Client: The target is the D-alanyl carrier protein from Clostridia: MREQIFDILEKICEDDIVRSNPDIDLFESDLMDSLGFAELLADIEDDLGILVAPSEVDRSTFNTPNRIVAYLETRSAS

The starting minibinder is: KMALFNALIEIVEYMQDMVKGLNIPARGEILKLLEELKQKIEAAKKKGDKAEAKKSLRDFAKKFEAFEPNPALKNVAKIVH

Modelled complex:
């Protein structure tokens, strides 16, 4: 799962810094905007089968590669 | 396929809620721009036209630049970009 999510993030952000610094804030660093965020949620559903609504995640806690992985691992474990 | 459009619409609605809570002179104009953006994304959703939805968001971002100097809009500006 982690590798799949990092593949998605690298594709959307067009930068491998998401792998080398997986605690980088994707929004504060301008790696991800509203369009990228929407694409992330769509790809998570398409690739992982997990439907994440924008309202169910907080941009202050869904803002780094590691935090995104941690949330999705929680969703898949239930 | 609809997941992208639904996510964009919910993001716009989230921005609308943030702006409604602000006491700023431009509130009404920004809410009007956000409603127009929402309608354009909904129209693009009916067509299945991802490029139209993306263009609509970029056009809104350009119009929103005029309001970005206002520090009360800092969190909204982060979502737009």
């Amino acid at each position: 799962m982690r590798e799949q999510i990092f593949d998605i993030l690298e594709k959307i952000c067009e930068d491998d810094i998401v792998r080398s610094n997986p605690d980088i804030d994707l929004f504060e660093s301008d790696l991800m905007d509203s369009l990228g965020f929407a694409e992330l949620l769509a790809d998570i559903e398409d690739d992982l089968g997990i439907l994440v609504a924008p309202s169910e995640v907080d941009r202050s806690t869904f803002n780094t590669p590691n935090r995104i992985v941690a949330y999705l691992e929680t969703r898949s474990a239930s | 396929k609809m997941a992208l459009f639904n996510a964009l619409i919910e993001i716009v609605e989230y921005m609308q809620d943030m702006v409604k809570g602000l006491n700023i002179p431009a509130r009404g104009e920004i809410l009007k721009l956000l409603e127009e953006l929402k309608q354009k994304i909904e129209a693009a959703k009916k067509k299945g036209d991802k490029a139209e939805a993306k263009k609509s968001l970029r056009d809104f971002a350009k119009k929103f630049e005029a309001f970005e100097p206002n520090p009360a809009l800092k969190n909204v500006a982060k979502i737009v970009h």

Consultant: All structures and outcomes here are computed predictions, with no affinity measurements behind them.

Client: What does I79Y do in the binder's fourth helix?

Consultant: It is predicted to be advantageous, and this variant becomes the template. The starting design cannot be placed reliably on the target, whereas Y79 rests against target F37 and R59 and hydrogen-bonds through its backbone to S34. The aromatic ring plausibly covers that surface better than isoleucine.

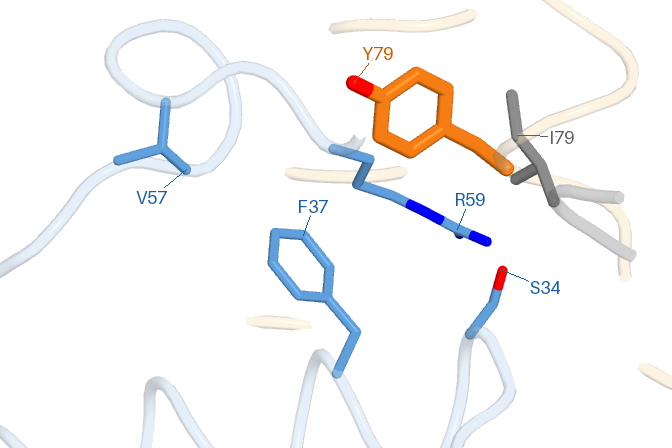
I79Y, with the old side chain gray, the new one orange, and target S34, F37, V57 and R59 blue. The close-ups each come from a single predicted structure, whose polar contacts are dashed; the text follows the consensus of the predictions, so the two can differ.

Client: And A3V, in the first helix?

Consultant: That variant is inferior by the score. Either side chain touches target A42, but binder H81 loses its backbone hydrogen bond with target S34. The branched valine may nudge the whole binder out of position.

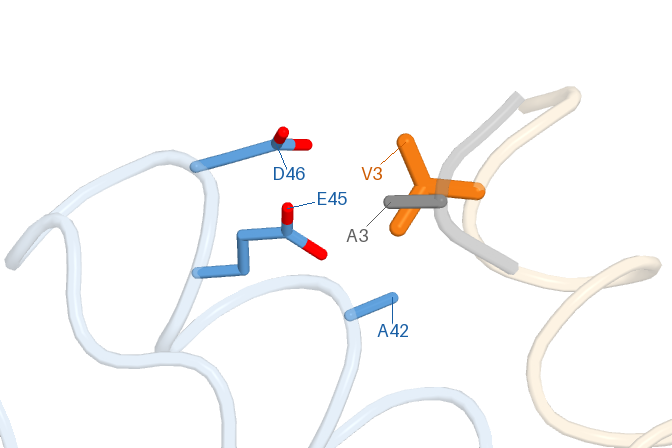
A3V beside target A42, E45 and D46.

Client: What about I11V, further along that helix?

Consultant: The predicted effect is negative. Binder I11 lies against target F37, A38 and P54, while the shorter valine no longer reaches A38. It probably leaves this nonpolar patch underfilled.

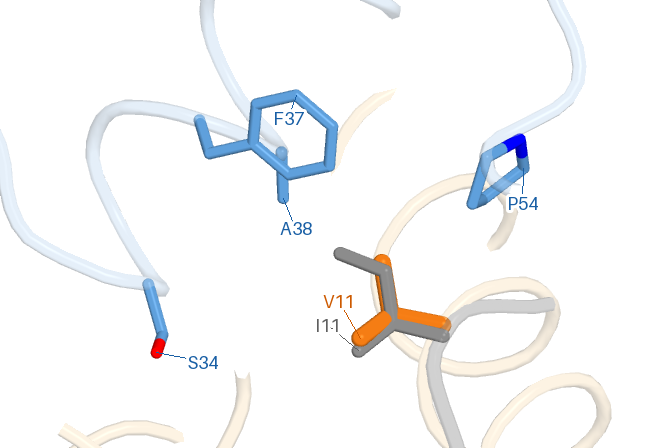
I11V with target S34, F37, A38 and P54.

Client: How does L8R fare, also in helix 1?

Consultant: It is far less likely to bind, by the model, and no reliable complex emerges. Binder L8 meets target L35 and A38, nonpolar neighbors that presumably cannot compensate for burying arginine's charge.

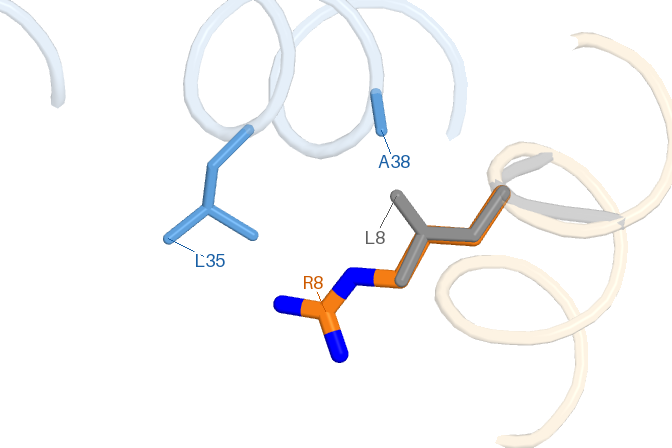
L8R overlaid on the template's pose, with target L35 and A38.

Client: Suppose the mutations are L8V+I11K?

Consultant: Together they are expected to reduce affinity sharply. The binder's placement becomes uncertain. Valine shortens the side chain facing target L35 and A38, and lysine brings charge to the patch around F37 and P54. Either could hurt, and the pair does not separate their effects.

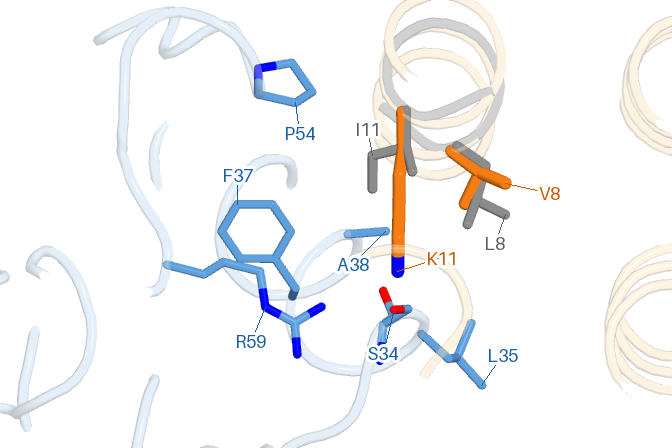
L8V+I11K overlaid on the template's pose, near target L35, F37, A38 and P54.

Client: What happens with K78N in helix 4?

Consultant: It is predicted to be tolerated, with no real change, so the template keeps K78. The backbone hydrogen bond to target R59 persists and another forms to S34. Bonding through the main chain may explain why this swap matters little.

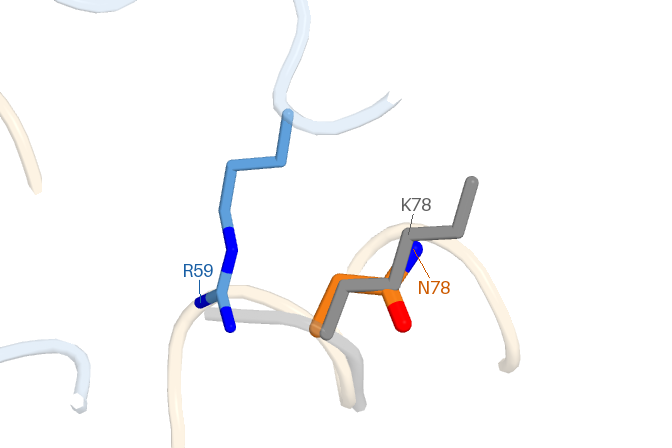
K78N next to target R59.

Client: And Y79D, next door?

Consultant: This is predicted to be severely damaging. The ring that lies against target F37 and R59 is gone, and the binder has no dependable docking position. Aspartate could in principle pair with arginine, but the site appears to favor a broad aromatic surface.

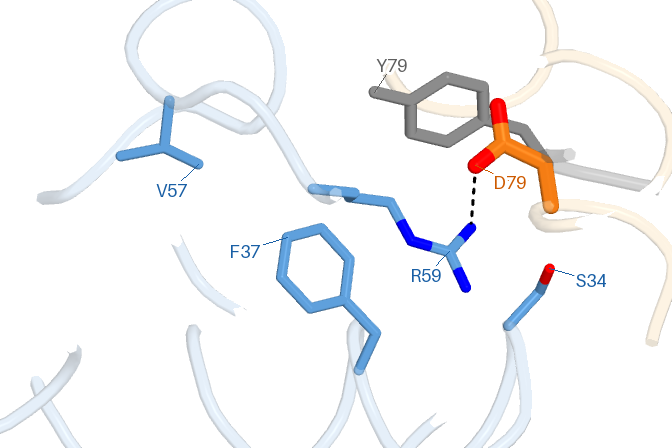
Y79D among target S34, F37, V57 and R59.

Client: What does L4K do in helix 1?

Consultant: The variant is far inferior by the score. Binder L4 sits against target A38 and E39, and with lysine the model settles on no convincing arrangement. Despite the nearby acid, leucine's nonpolar bulk seems worth more than a complementary charge.

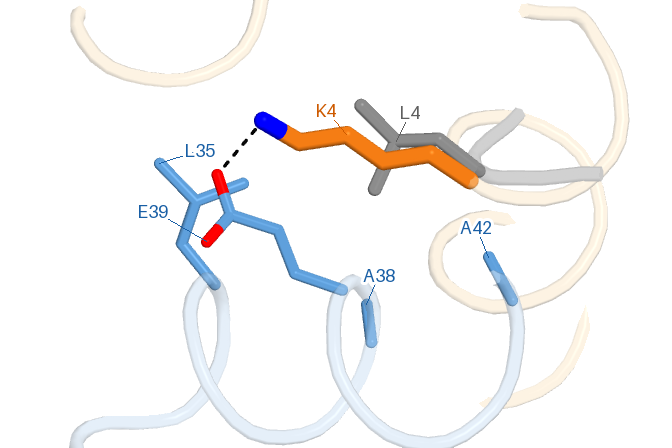
L4K facing target L35, A38, E39 and A42.

Client: How about L4R?

Consultant: The predicted effect is strongly negative too, again without a trustworthy complex. Arginine offers more hydrogen-bond donors than lysine, but probably fits just as poorly over target A38.

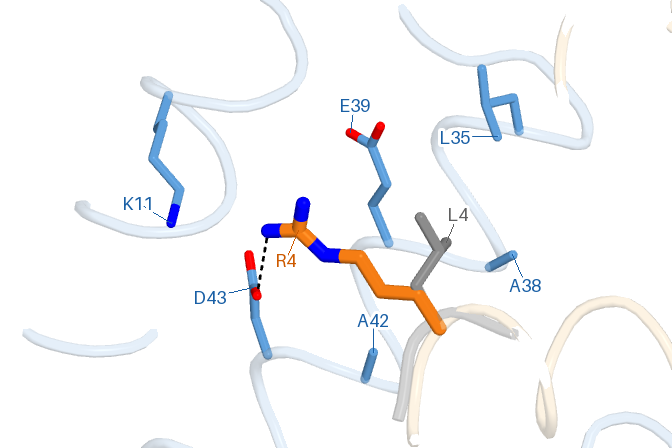
L4R near target L35, A38, E39, A42 and D43.

Client: What comes of E10A, in the same helix?

Consultant: It is expected to enhance affinity greatly, and it joins the template. Alanine keeps the contact with target P54, which binder Y14 now touches too. Binder K54 gains a salt bridge to target E39, and the backbone of binder K78 bonds to target S34. Removing a charge beside the proline may let the binder seat more closely.

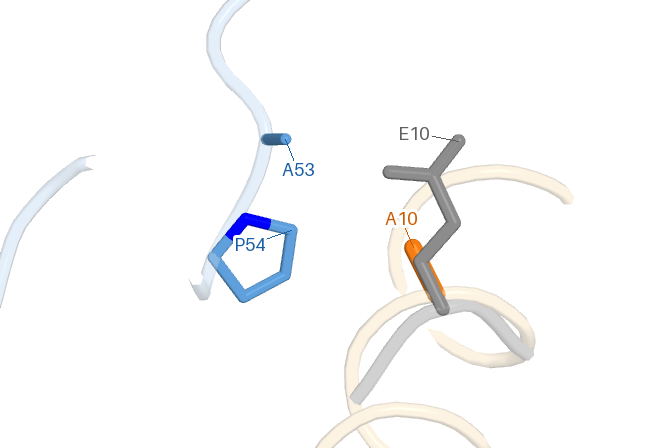
E10A beside target A53 and P54.

Client: And L4V on that template?

Consultant: It is less likely to bind, by the model. Valine trades target A38 for A42 while staying against E39. Binder K50 replaces K54 in the salt bridge to E39, binder L8 picks up target L35, and binder K78 loses its bond to target S34. The shorter side chain seems to shift the interface unfavorably.

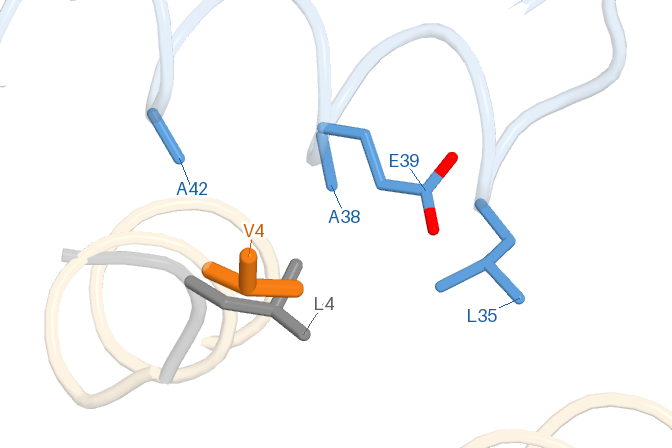
L4V with target L35, A38, E39 and A42.

Client: What about K1S, at the binder's N-terminus?

Consultant: This variant is far superior by the score and becomes the template. Lysine only grazes target D46, whereas serine hydrogen-bonds to it. A short hydroxyl side chain may be easier to hold in place than a long, flexible lysine, even opposite an acid.

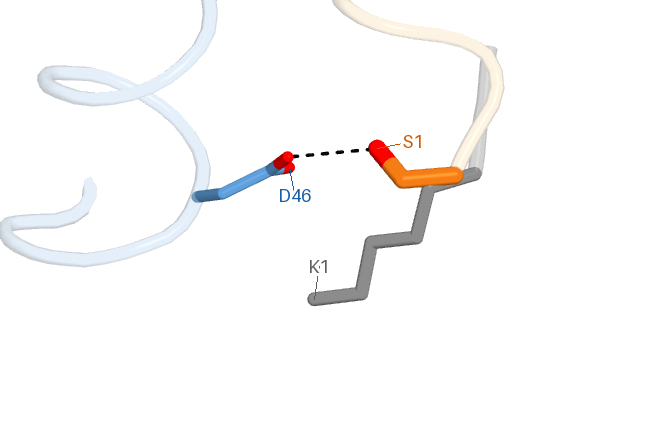
K1S next to target D46.

Client: How does Y14D in helix 1 compare?

Consultant: It is predicted to be very damaging. Tyrosine covers target P54 and S55, and aspartate exchanges that for a hydrogen bond to the S55 backbone. Binder R58 also parts from target L35, and binder Y79 from target F37. The ring probably helps steady the wider interface.

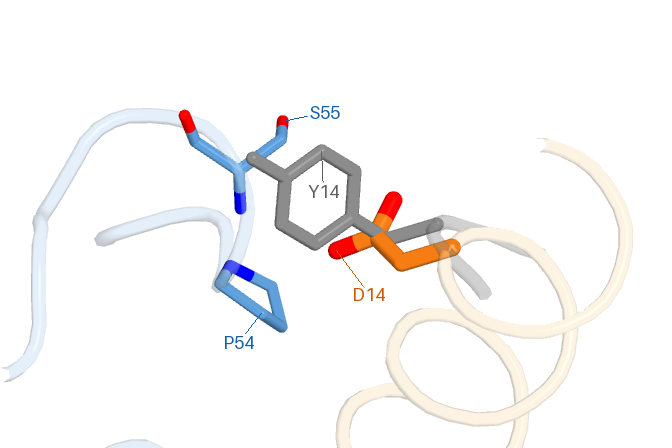
Y14D beside target P54 and S55.

Client: What does L4V do now that S1 is present?

Consultant: Here it is expected to reduce affinity greatly. Valine retains target A38 and E39, and binder L8 gains target L35. However, helix 3 of the binder loses K54's salt bridge to E39 and the contacts of L57 and R58 with L35. Leucine may help position that helix.

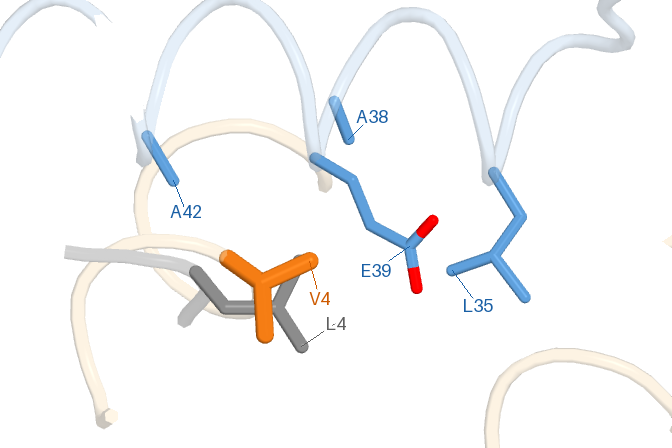
L4V facing target L35, A38, E39 and A42.

Client: And L4R on this same template?

Consultant: It is much less likely to bind, by the model. Arginine touches target E39 but gives up A38. Also lost are binder K54's salt bridge, binder R58's contact with target L35, and binder K78's bond to target S34. As with the other replacements, this suggests that leucine's size and nonpolar character both matter.

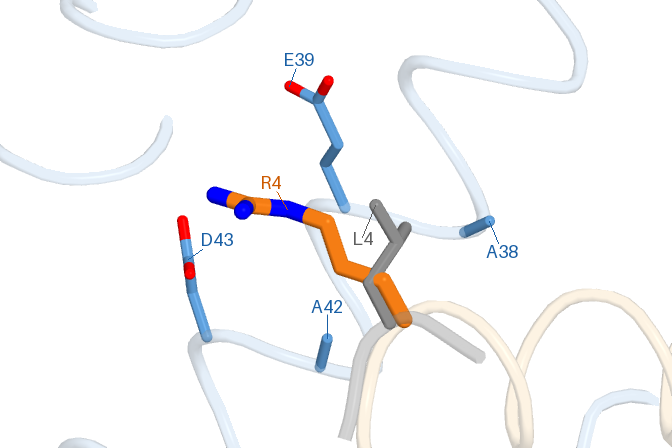
L4R with target A38, E39, A42 and D43.

Client: What is the effect of K78Q+V80T in helix 4?

Consultant: The predicted effect is positive, and both mutations enter the template. Binder Q78 keeps the backbone bonds to target S34 and R59 and also leans against R59. Binder T80 makes a backbone hydrogen bond to S34, which valine only brushes, and binder H81 adds one to R59. The tail seems to settle better, though neither mutation can be credited alone.

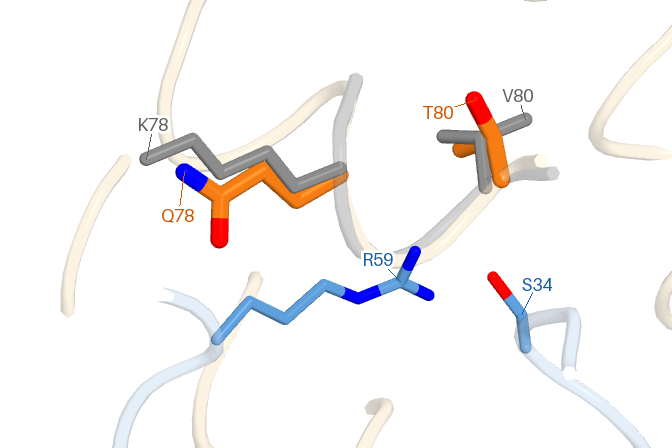
K78Q+V80T alongside target S34 and R59.

Client: How about I11L+L57Y, in helices 1 and 3?

Consultant: The variant is about level by the score, so the template stays. Binder L11 reaches target F37, A38 and P54 as isoleucine does, and binder Y57 stays on target L35, although binder H81 loses its bond to target R59. Both replacements plausibly preserve enough nonpolar surface.

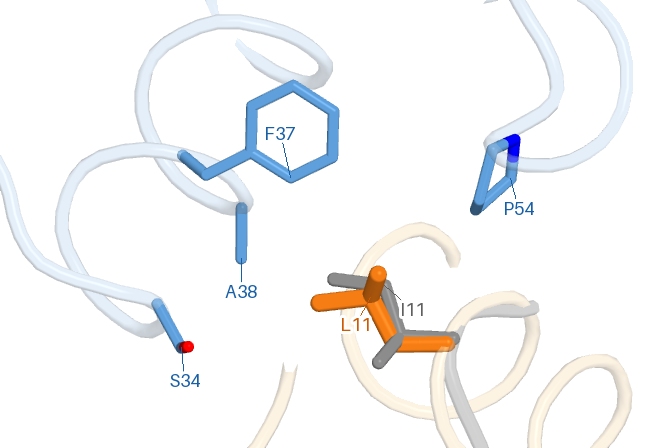
I11L among target S34, F37, A38 and P54.

Client: And Y14H+R58I, in those same helices?

Consultant: The pair is predicted to be tolerated, with no clear gain, and is not carried forward. Histidine keeps a ring against target P54 and S55, and isoleucine takes over arginine's contact with target L35. That contact may depend more on hydrocarbon than on charge.

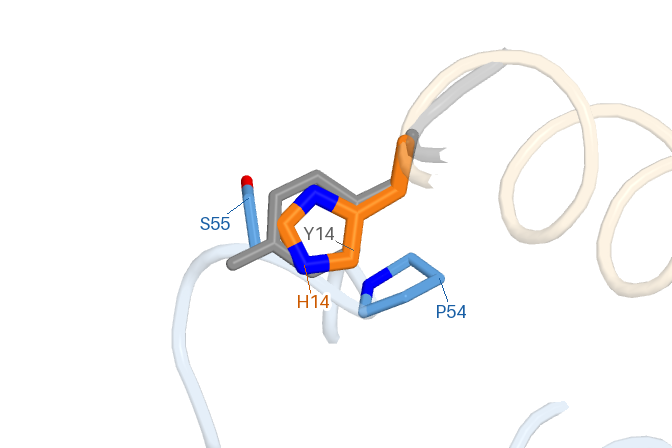
Y14H beside target P54 and S55.

Client: Which design comes out best overall?

Consultant: The one carrying K1S+E10A+K78Q+I79Y+V80T. It is far superior to the start by the score, and its interface is confidently predicted.

Its sequence is: SMALFNALIAIVEYMQDMVKGLNIPARGEILKLLEELKQKIEAAKKKGDKAEAKKSLRDFAKKFEAFEPNPALKNVAQYTH

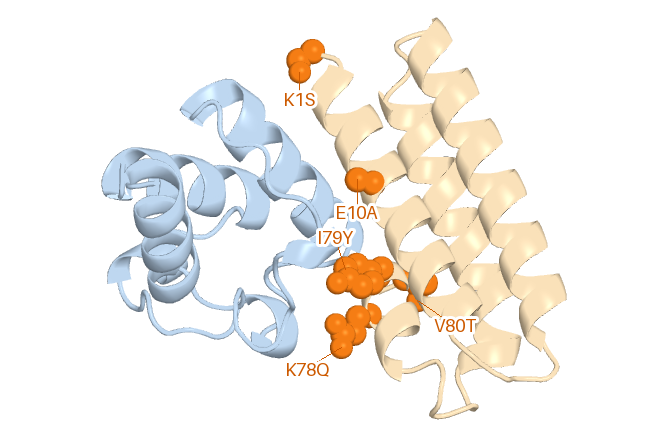
The final complex, with the target pale blue, the binder pale orange, and side chains that differ from the start as orange spheres.

Client: What does this target want from a binder?

Consultant: The predictions favor a nonpolar face on helix 1, with binder L4, A7, L8 and I11 gathered around target A38, and position 11 long enough to span F37, A38 and P54. They prefer alanine at binder positions 3 and 10, a ring at 14 over target P54 and S55, and serine at 1 to bond with target D46.

From helix 3, binder K54 pairs with target E39, while positions 57 and 58 cover target L35 and seem to accept some variety. Near the C-terminus, the model favors tyrosine at 79 against target F37, flanked by Q78 and T80, in a stretch whose backbone bonds to target S34 and R59.

The predictions argue against positive charge at binder positions 4 and 8, glutamate at 10, aspartate in place of the rings at 14 and 79, and valine at 3, 4 or 11.